# Shaping a nanobody against a bacterial cytidylyltransferase

The target is 3-deoxy-manno-octulosonate cytidylyltransferase from Aquifex aeolicus, an enzyme that activates a sugar for lipopolysaccharide synthesis. The site spans helices and adjoining loops, mixing nonpolar side chains with charged ones.

Target sequence: MRRAVIIPARLGSTRLKEKPLKNLLGKPLIRWVVEGLVKTGERVILATDSERVKEVVEDLCEVFLTPSDLPSGSDRVLYVVRDLDVDLIINYQGDEPFVYEEDIKLIFRELEKGERVVTLARKDKEAYERPEDVKVVLDREGYALYFSRSPIPYFRKNDTFYPLKHVGIYGFRKETLMEFGAMPPSKLEQIEGLEQLRLLENGIKIKVLITENYYHGVDTEEDLKIVEEKLKNL

Starting binder, a 116-residue nanobody: QLQLVESGGGLVQAGGSMRLSCAASGSLTFLGMGWHRQAPGKQRELVAAIAFEVTIYDDSVKGRFTISRDNTKNTVYLQMNSLKVEDTAVYYCARYGLGGGGLAYWGQGTQVTVSS

In silico complex, binder last:
Amino acid sequence: MRRAVIIPARLGSTRLKEKPLKNLLGKPLIRWVVEGLVKTGERVILATDSERVKEVVEDLCEVFLTPSDLPSGSDRVLYVVRDLDVDLIINYQGDEPFVYEEDIKLIFRELEKGERVVTLARKDKEAYERPEDVKVVLDREGYALYFSRSPIPYFRKNDTFYPLKHVGIYGFRKETLMEFGAMPPSKLEQIEGLEQLRLLENGIKIKVLITENYYHGVDTEEDLKIVEEKLKNL
Amino acid sequence: QLQLVESGGGLVQAGGSMRLSCAASGSLTFLGMGWHRQAPGKQRELVAAIAFEVTIYDDSVKGRFTISRDNTKNTVYLQMNSLKVEDTAVYYCARYGLGGGGLAYWGQGTQVTVSS
Repeated sequence: MRRAVIIPARLGSTRLKEKPLKNLLGKPLIRWVVEGLVKTGERVILATDSERVKEVVEDLCEVFLTPSDLPSGSDRVLYVVRDLDVDLIINYQGDEPFVYEEDIKLIFRELEKGERVVTLARKDKEAYERPEDVKVVLDREGYALYFSRSPIPYFRKNDTFYPLKHVGIYGFRKETLMEFGAMPPSKLEQIEGLEQLRLLENGIKIKVLITENYYHGVDTEEDLKIVEEKLKNL
Repeated sequence: QLQLVESGGGLVQAGGSMRLSCAASGSLTFLGMGWHRQAPGKQRELVAAIAFEVTIYDDSVKGRFTISRDNTKNTVYLQMNSLKVEDTAVYYCARYGLGGGGLAYWGQGTQVTVSS
């Protein structure tokens, strides 16, 4: 099956001005992401609104220029995918510099087996109480029962598997992503601020793979410092 | 600025047909679009939605209603055939994206009344 990893990266500010271009150990953040993904041997596409972001990575991967006013990274991925001749995609966050080939390959393998949507989670007790971190609970076959910014599950007893922190890297079959783009916002999606709940509320299962690998997205100056320290140890 | 302008509503006899139009303006023209309706005393519910070549229909309208898009006019249509009294509602055009929480844009609505 034909496949690609797509990295949405908007230049416009969030909490961190010009985040894709922020210096991380002498190199722009987005370049760390692209370099890591290219090493997997997968087809890598950067989707960005910025010529400046394009210039930083165009020696390494395909770059598609996208409108600046797209509402989200997922919409930016959808914009690119609509015209791609691919069957499977990974939406990989442009602010996640820790890339692991085994996790990328596992996502594609689950999609090839027939899964429509695949994502990752990792054990993380520190994420449990933090509303900026998304928690996920699974059925016995590894499908998401629910995602929440609230502490889930409730612990009447201690456990060594939970809590699970969602890692926001998604694999999709192209046709499932196109269907997702046609669905209106759902109630729980709007309450939680979590787009994946639209999928669950429409009866689309999400397979969640448990990874032992370290992930830390960059959203703040504090994250930059944490990530720089971790990258020095690799 | 995104604006959604519905047209085509009115009074129609049961068994008849009607076509609603929704003209969209602004730069977000690729986003999914849909028709929702709100009958008296009921919540607003999805009727049909379209993004690219993908369409979604509520079971109550399948086979009777067709959603379509004219990209050259930035307009979405709802062709309603075999209308029933139960289809009487205010019909709203909507545009929405994948980003959570704030990405549904609504028109002002157009009344459809199906008489027996």

Numbering runs sequentially along each chain, not by an antibody scheme. Every structure here is computed, and every verdict on binding is a prediction from the modelled interface rather than a measurement. Each step applies swaps to the baseline, the best design so far.

## Step 1: F30→L, L31→K, V54→L, G97→N

Are these swaps deleterious to binding?

Result: Yes, they are predicted to be severely deleterious.

In the baseline, binder F30 rests on target L70 and Y79, L31 on target P71, and V54 on target M178, E179 and A182. The backbone of binder G97 hydrogen-bonds to target R198. The variant cannot be placed reliably, so its contacts offer no explanation. The baseline stays.

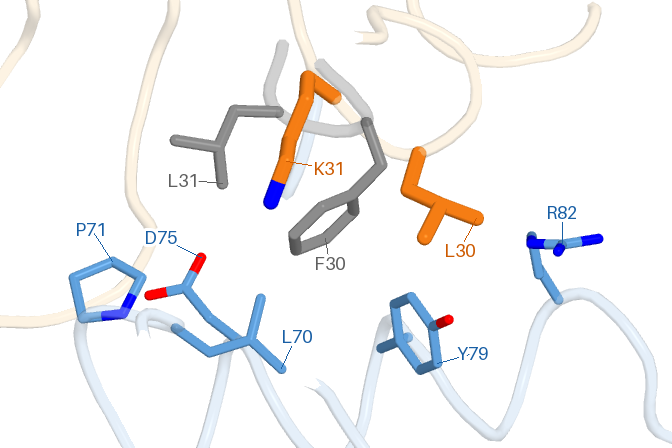
F30→L and L31→K, with old side chains gray, new ones orange, and target L70, P71, D75, Y79 and R82 blue. Throughout, dashed lines are the polar contacts of just the one model drawn; the text follows the consensus of the predictions, so the two can differ.

## Step 2: G32→P, G99→S

Is this variant better, worse or the same as the baseline?

Result: Far worse in predicted binding, so it is dropped.

Binder S99 keeps glycine's backbone hydrogen bond to target D75, and P32 only grazes target G181 and A182. Elsewhere, binder F30 and L31 gain contacts, but H36 loses target P184 and V54 loses target M178 and E179. Proline may restrict a backbone that needs glycine's freedom, though neither swap is tested alone.

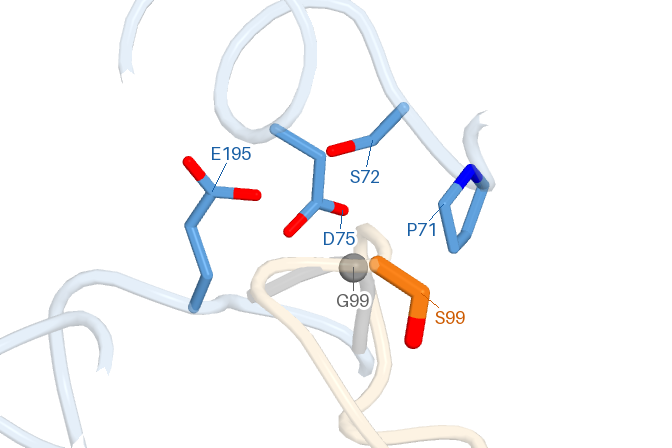
G99→S with target P71, S72, D75 and E195.

## Step 3: F30→W, G32→Y

How would binding shift if the binder took on these aromatics?

Result: It is predicted to weaken greatly, and the baseline stands.

Binder F30 originally lies against target L70 and Y79, while G32 skims target G181. There may be little room for a side chain at position 32, but without a trustworthy model of the variant complex, that remains a guess.

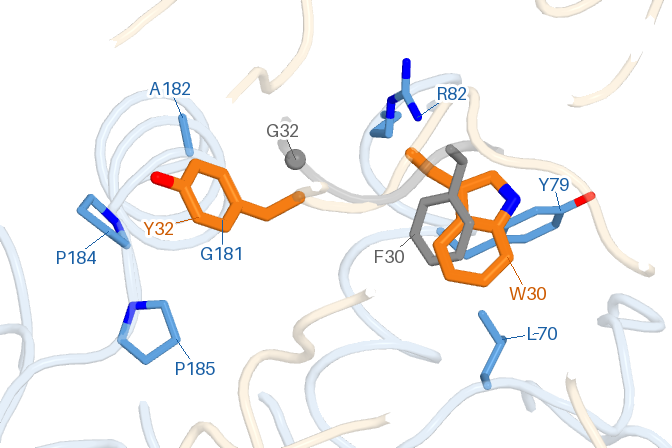
F30→W and G32→Y with target L70, Y79, R82, G181 and A182.

## Step 4: L28→G, F30→W, A49→M, G100→H

What do these swaps do to the strength of the complex?

Result: They weaken it in the model, and none is kept.

Binder W30 adds target L78 and R82 to phenylalanine's contacts, and M49 reaches target M183 and P184. Binder G28 and H100 make little or no contact. Meanwhile, binder H36 and L46 lose target P184, and F52 loses target L78. The larger side chains may simply displace their neighbours.

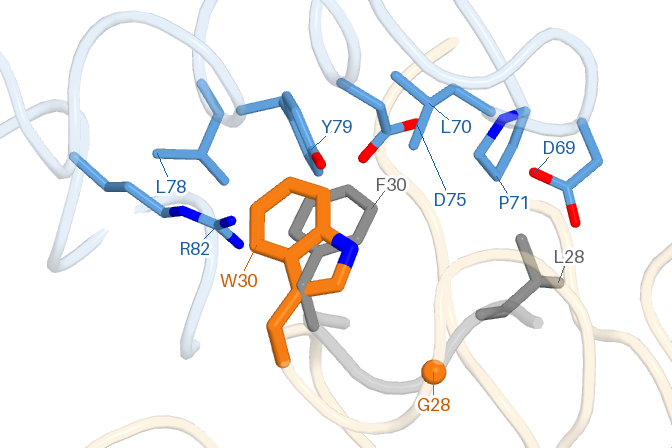
F30→W and L28→G with target D69, L70, P71, L78, Y79 and R82.

## Step 5: A49→I, A51→M

Does this pair compromise binding?

Result: Yes, predicted binding is compromised, so the baseline holds.

Binder I49 meets target P184, and M51 extends from target A182 to M178 and G181. Again, binder H36 and L46 give up target P184, and F52 gives up target L78. New packing seems to come at the expense of existing packing.

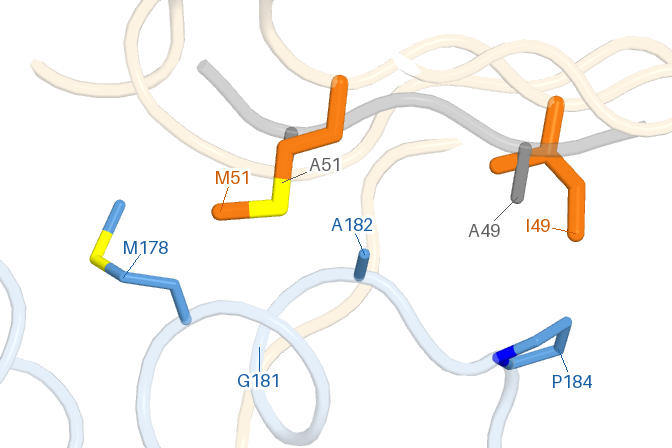
A51→M and A49→I with target M178, G181, A182 and P184.

## Step 6: A51→R, Y96→W

Is this pair expected to enhance or reduce affinity?

Result: It is expected to enhance it greatly. Both swaps enter the baseline.

Where alanine touches only target A182, binder R51 also forms a salt bridge with target D75, lies against L78 and G181, and hydrogen-bonds to the G181 backbone. Arginine offers a long stem for packing and a positive tip for the acid.

Binder W96 keeps tyrosine's packing on target M183, P184 and P185 and adds hydrogen bonding to the target backbone at A182 and M183. Its broad ring suits prolines, and its NH can donate to a carbonyl. Either swap, or both, could drive the gain.

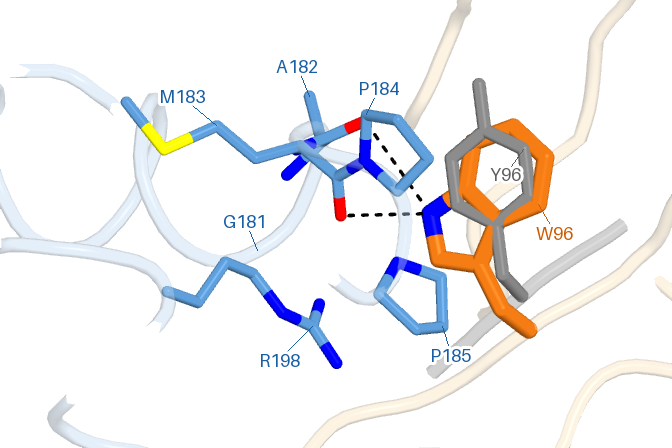
Y96→W with target G181, A182, M183, P184, P185 and R198.

## Step 7: F30→Y, R51→V, I56→L, G99→D

Is this combination deleterious to binding?

Result: No, it is predicted to be about neutral. The baseline is unchanged.

Binder V51 cannot make the salt bridge to target D75, but Y30 gains target P67 and a hydrogen bond to D69. Binder L56 packs as isoleucine does, and D99 trades a backbone bond to target E195 for contact with P71. Gains may offset the loss of arginine.

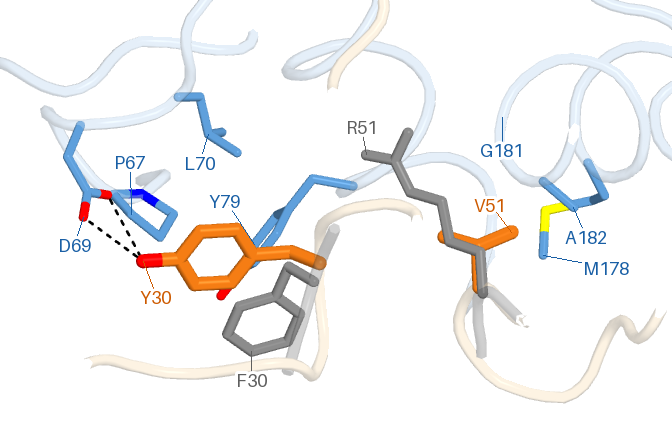
R51→V and F30→Y with target P67, D69, L70, Y79, G181 and A182.

## Step 8: F30→N, F52→Y

Does this variant bind better than the baseline, worse, or the same?

Result: Better, by prediction, and both swaps carry forward.

Binder N30 still contacts target L70 and Y79, and Y52 still contacts target L78, R82 and M178. Binder A104 gains target P185, while G102 loses its bond to target Q190. These contacts do not clearly explain the improvement; more polar side chains may suit partly exposed positions.

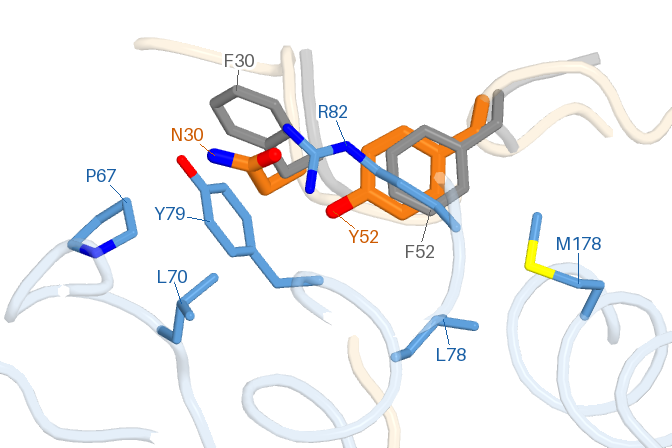
F52→Y and F30→N with target L70, L78, Y79, R82 and M178.

## Step 9: L31→Y, E53→D, I56→L, G99→S

How would binding shift with these swaps?

Result: It is predicted to stay about level, so they are not adopted.

Binder Y31 keeps target P71 and adds a hydrogen bond to the D69 backbone. Binder S99 also settles against target P71, L56 preserves isoleucine's contacts, and the shorter D53 loses a faint touch on target M178. Binder A104 slips off target P185. The small changes may cancel.

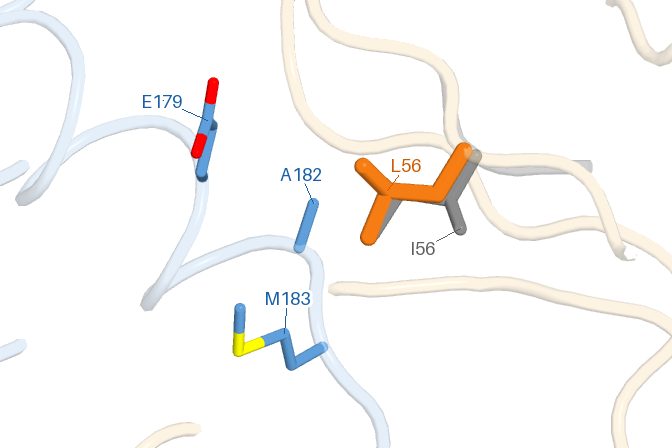
I56→L with target E179, A182 and M183.

## Step 10: L28→I, L31→Y, I56→L, G99→S

What does this set do to the strength of the complex?

Result: It slightly strengthens the modelled complex, and all four swaps join the baseline.

Binder Y31 and S99 sit against target P71, and L56 against target A182 and M183. As in step 9, binder V54 regains target E179 and G102 regains its bond to target Q190. This variant differs from that one only in having I28 and retaining E53. Binder I28 has no stable contact, so the small advantage has no clear structural cause.

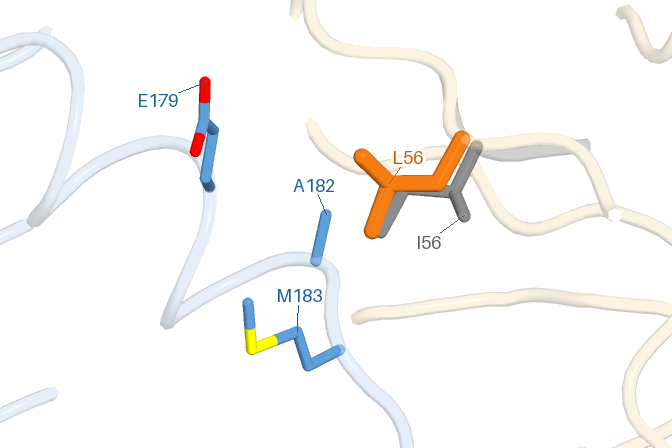
I56→L beside target E179, A182 and M183.

## Step 11: R51→N, E53→D, L103→Y, A104→M

Do these swaps compromise binding?

Result: Yes, slightly, according to the prediction. The baseline stays.

Binder N51 retains the hydrogen bond to the target G181 backbone but loses the D75 salt bridge and L78 packing. Binder M104 sits more firmly on target P185, while D53 and Y103 make little or no contact. The surviving bond and added packing may soften the loss.

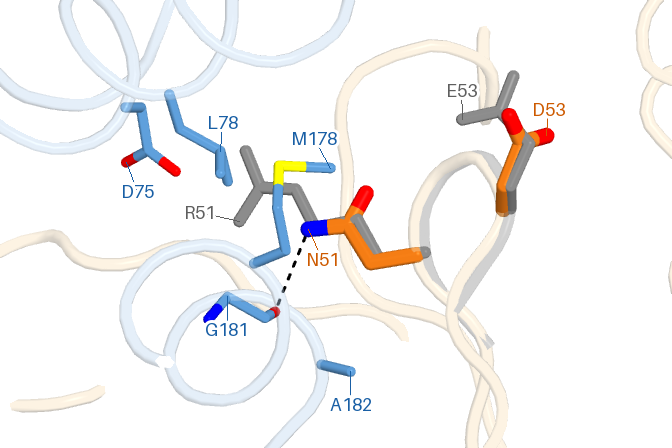
R51→N and E53→D with target D75, L78, M178, G181 and A182.

## Step 12: S99→N, G101→S

Should we expect this pair to raise or lower affinity?

Result: It is expected to do neither, and is not kept.

In CDR3, binder N99 replaces packing on target P71 with a hydrogen bond to its backbone. Binder S101 loses glycine's glancing contacts. Binder Y31 gains a bond to target D69 as G102 loses its bond to target Q190, apparently an even exchange.

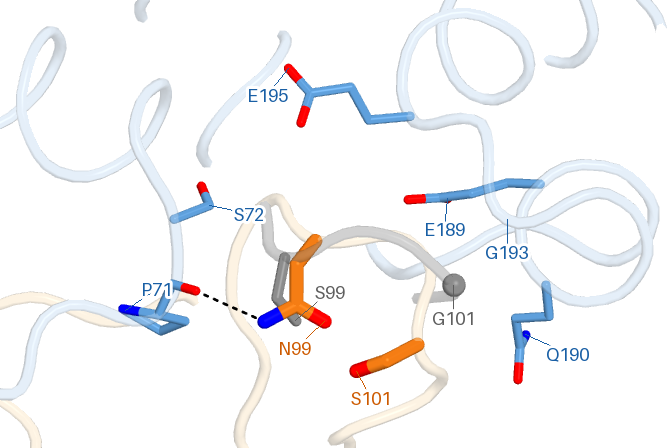
S99→N and G101→S with target P71, S72, E189, Q190 and G193.

## Step 13: W96→N, S99→K, G101→Q, G102→D

Are these CDR3 swaps deleterious?

Result: Yes, predicted binding falls sharply, and the baseline holds.

Binder N96 still touches target P184 and P185 but loses tryptophan's packing and hydrogen bonds at A182 and M183. Binder D102 loses the bond to target Q190, K99 moves to target S72, and Q101 finds no lasting partner. Losing the large ring is a plausible cause, though replacing glycines may also strain the loop.

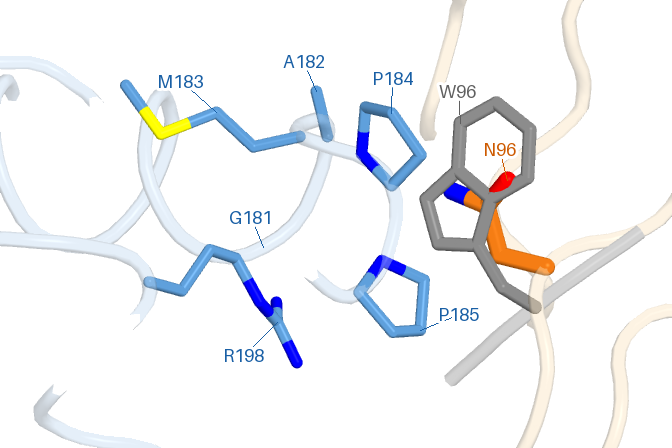
W96→N with target A182, M183, P184 and P185.

## Step 14: R51→V, Y52→F

Is this variant better, worse or the same for binding?

Result: Far worse in the prediction, so it is set aside.

Binder V51 keeps contact with target G181 and A182 but loses the D75 salt bridge, L78 packing and G181 hydrogen bond. Binder F52 exchanges target M178 for Y79. Valine is tolerated in step 7, so its cost seems to depend on context: here there is no Y30 to compensate, and the Y52 hydroxyl goes too.

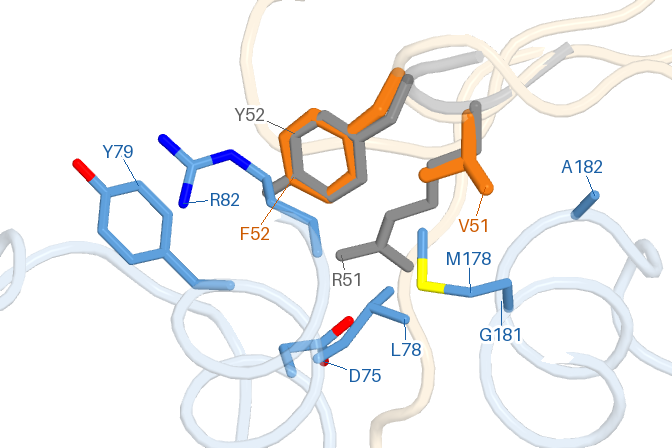
R51→V and Y52→F with target D75, L78, Y79, R82, M178 and G181.

## Step 15: E53→W, V54→L, G100→Y, A104→M

How would binding shift with these larger side chains?

Result: It is predicted to weaken, leaving the baseline in place.

Binder W53 now lies against target R82 and M178, while Y52 loses target M178. Binder Y100 touches target G193 and hydrogen-bonds to R149, M104 meets target P185, and L54 keeps valine's partners. Crowding is possible, but these mostly added contacts do not explain the decline.

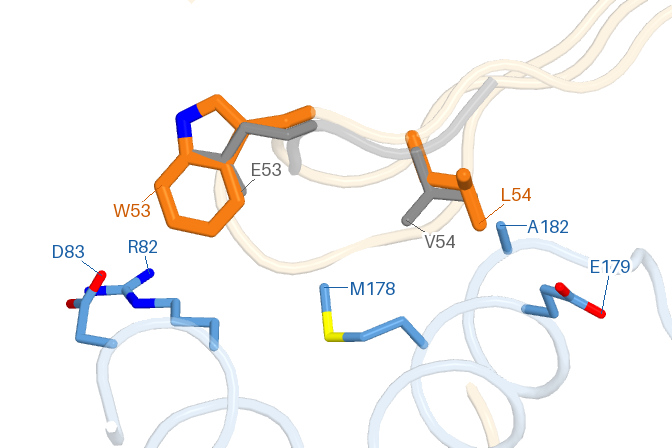
V54→L and E53→W with target R82, D83, M178, E179 and A182.

## Step 16: W96→L, S99→M, G101→S, A104→I

What do these swaps do to the complex's strength?

Result: They greatly weaken it in the model, and none carries forward.

Of tryptophan's partners, binder L96 keeps only target P184. The binder shifts: M99 takes the place of L98 against target S74, D75, F180 and G181, and L98 moves to target L70 and P71. Binder I104 contacts target P185, and S101 brushes target P71. Refilling that spot apparently cannot make up for the lost ring and rearranged loop.

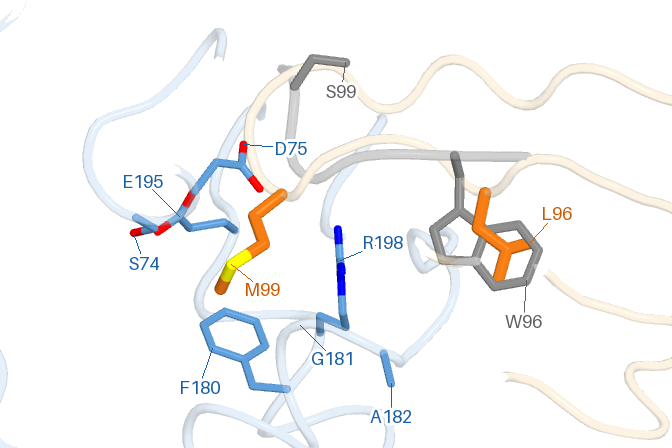
S99→M and W96→L, with the old binder laid onto the new pose, beside target S74, D75, F180, G181 and A182.

## Step 17: T29→D, R51→A, Y52→F, L56→R

Does this set compromise binding?

Result: Yes, predicted binding suffers, and the baseline remains.

Binder A51 loses the salt bridge to target D75 and the bond to G181, while F52 keeps tyrosine's partners. Binder R56 preserves leucine's packing and adds a hydrogen bond to target N202, and D29 grazes target R82. These additions seem too little to replace what R51 supplies.

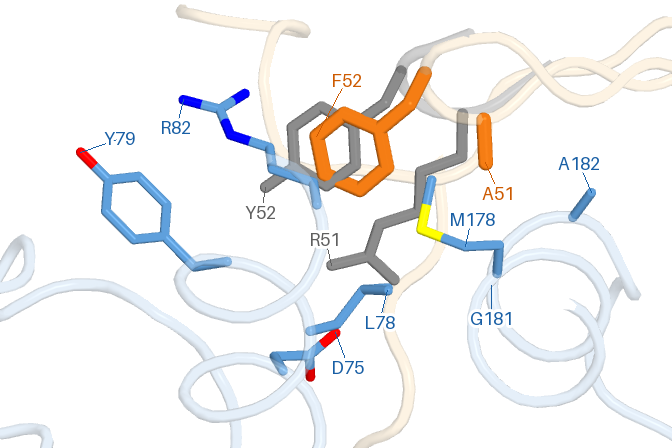
R51→A and Y52→F with target D75, L78, R82, M178, G181 and A182.

## The final design

The best design is the baseline from step 10, predicted to bind far better than the start. It carries L28→I, F30→N, L31→Y, A51→R, F52→Y, I56→L, Y96→W and G99→S.

Final sequence: QLQLVESGGGLVQAGGSMRLSCAASGSITNYGMGWHRQAPGKQRELVAAIRYEVTLYDDSVKGRFTISRDNTKNTVYLQMNSLKVEDTAVYYCARWGLSGGGLAYWGQGTQVTVSS

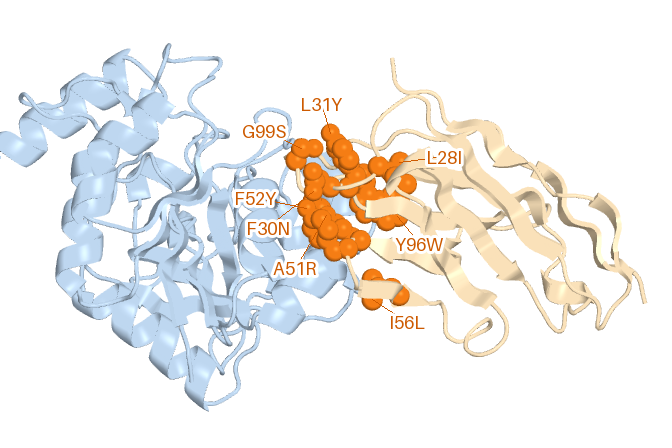
The whole final complex, with the target pale blue, the binder pale orange, and side chains that differ from the start as orange spheres.

## What does this target want from a binder?

The predictions favor side chains that combine packing with polar bonds. Binder R51 reaches target D75 and the G181 backbone, while binder W96 covers target A182 through P185 and bonds to the backbone there. They arrive together in the largest gain. Both variants lacking W96 after that fare far worse, and those replacing R51 range from neutral to far worse, always alongside other swaps.

Around them, the favored design has tyrosine at binder position 52 against target L78, R82 and M178, and medium-sized aliphatic residues at binder 54 and 56. Binder L98 sits beside target D75 and F180, while G97 and G102 offer their backbones to target R198 and Q190. Binder N30 and Y31 cover target L70, Y79 and P71, and position 99 accepts several small polar residues.

The predictions argue against replacing binder G32, and against bulk at binder 49, which accompanies the loss of framework H36 and L46 packing on target P184. They also caution against enlarging side chains merely to add contacts, especially where a neighbour already covers the same patch.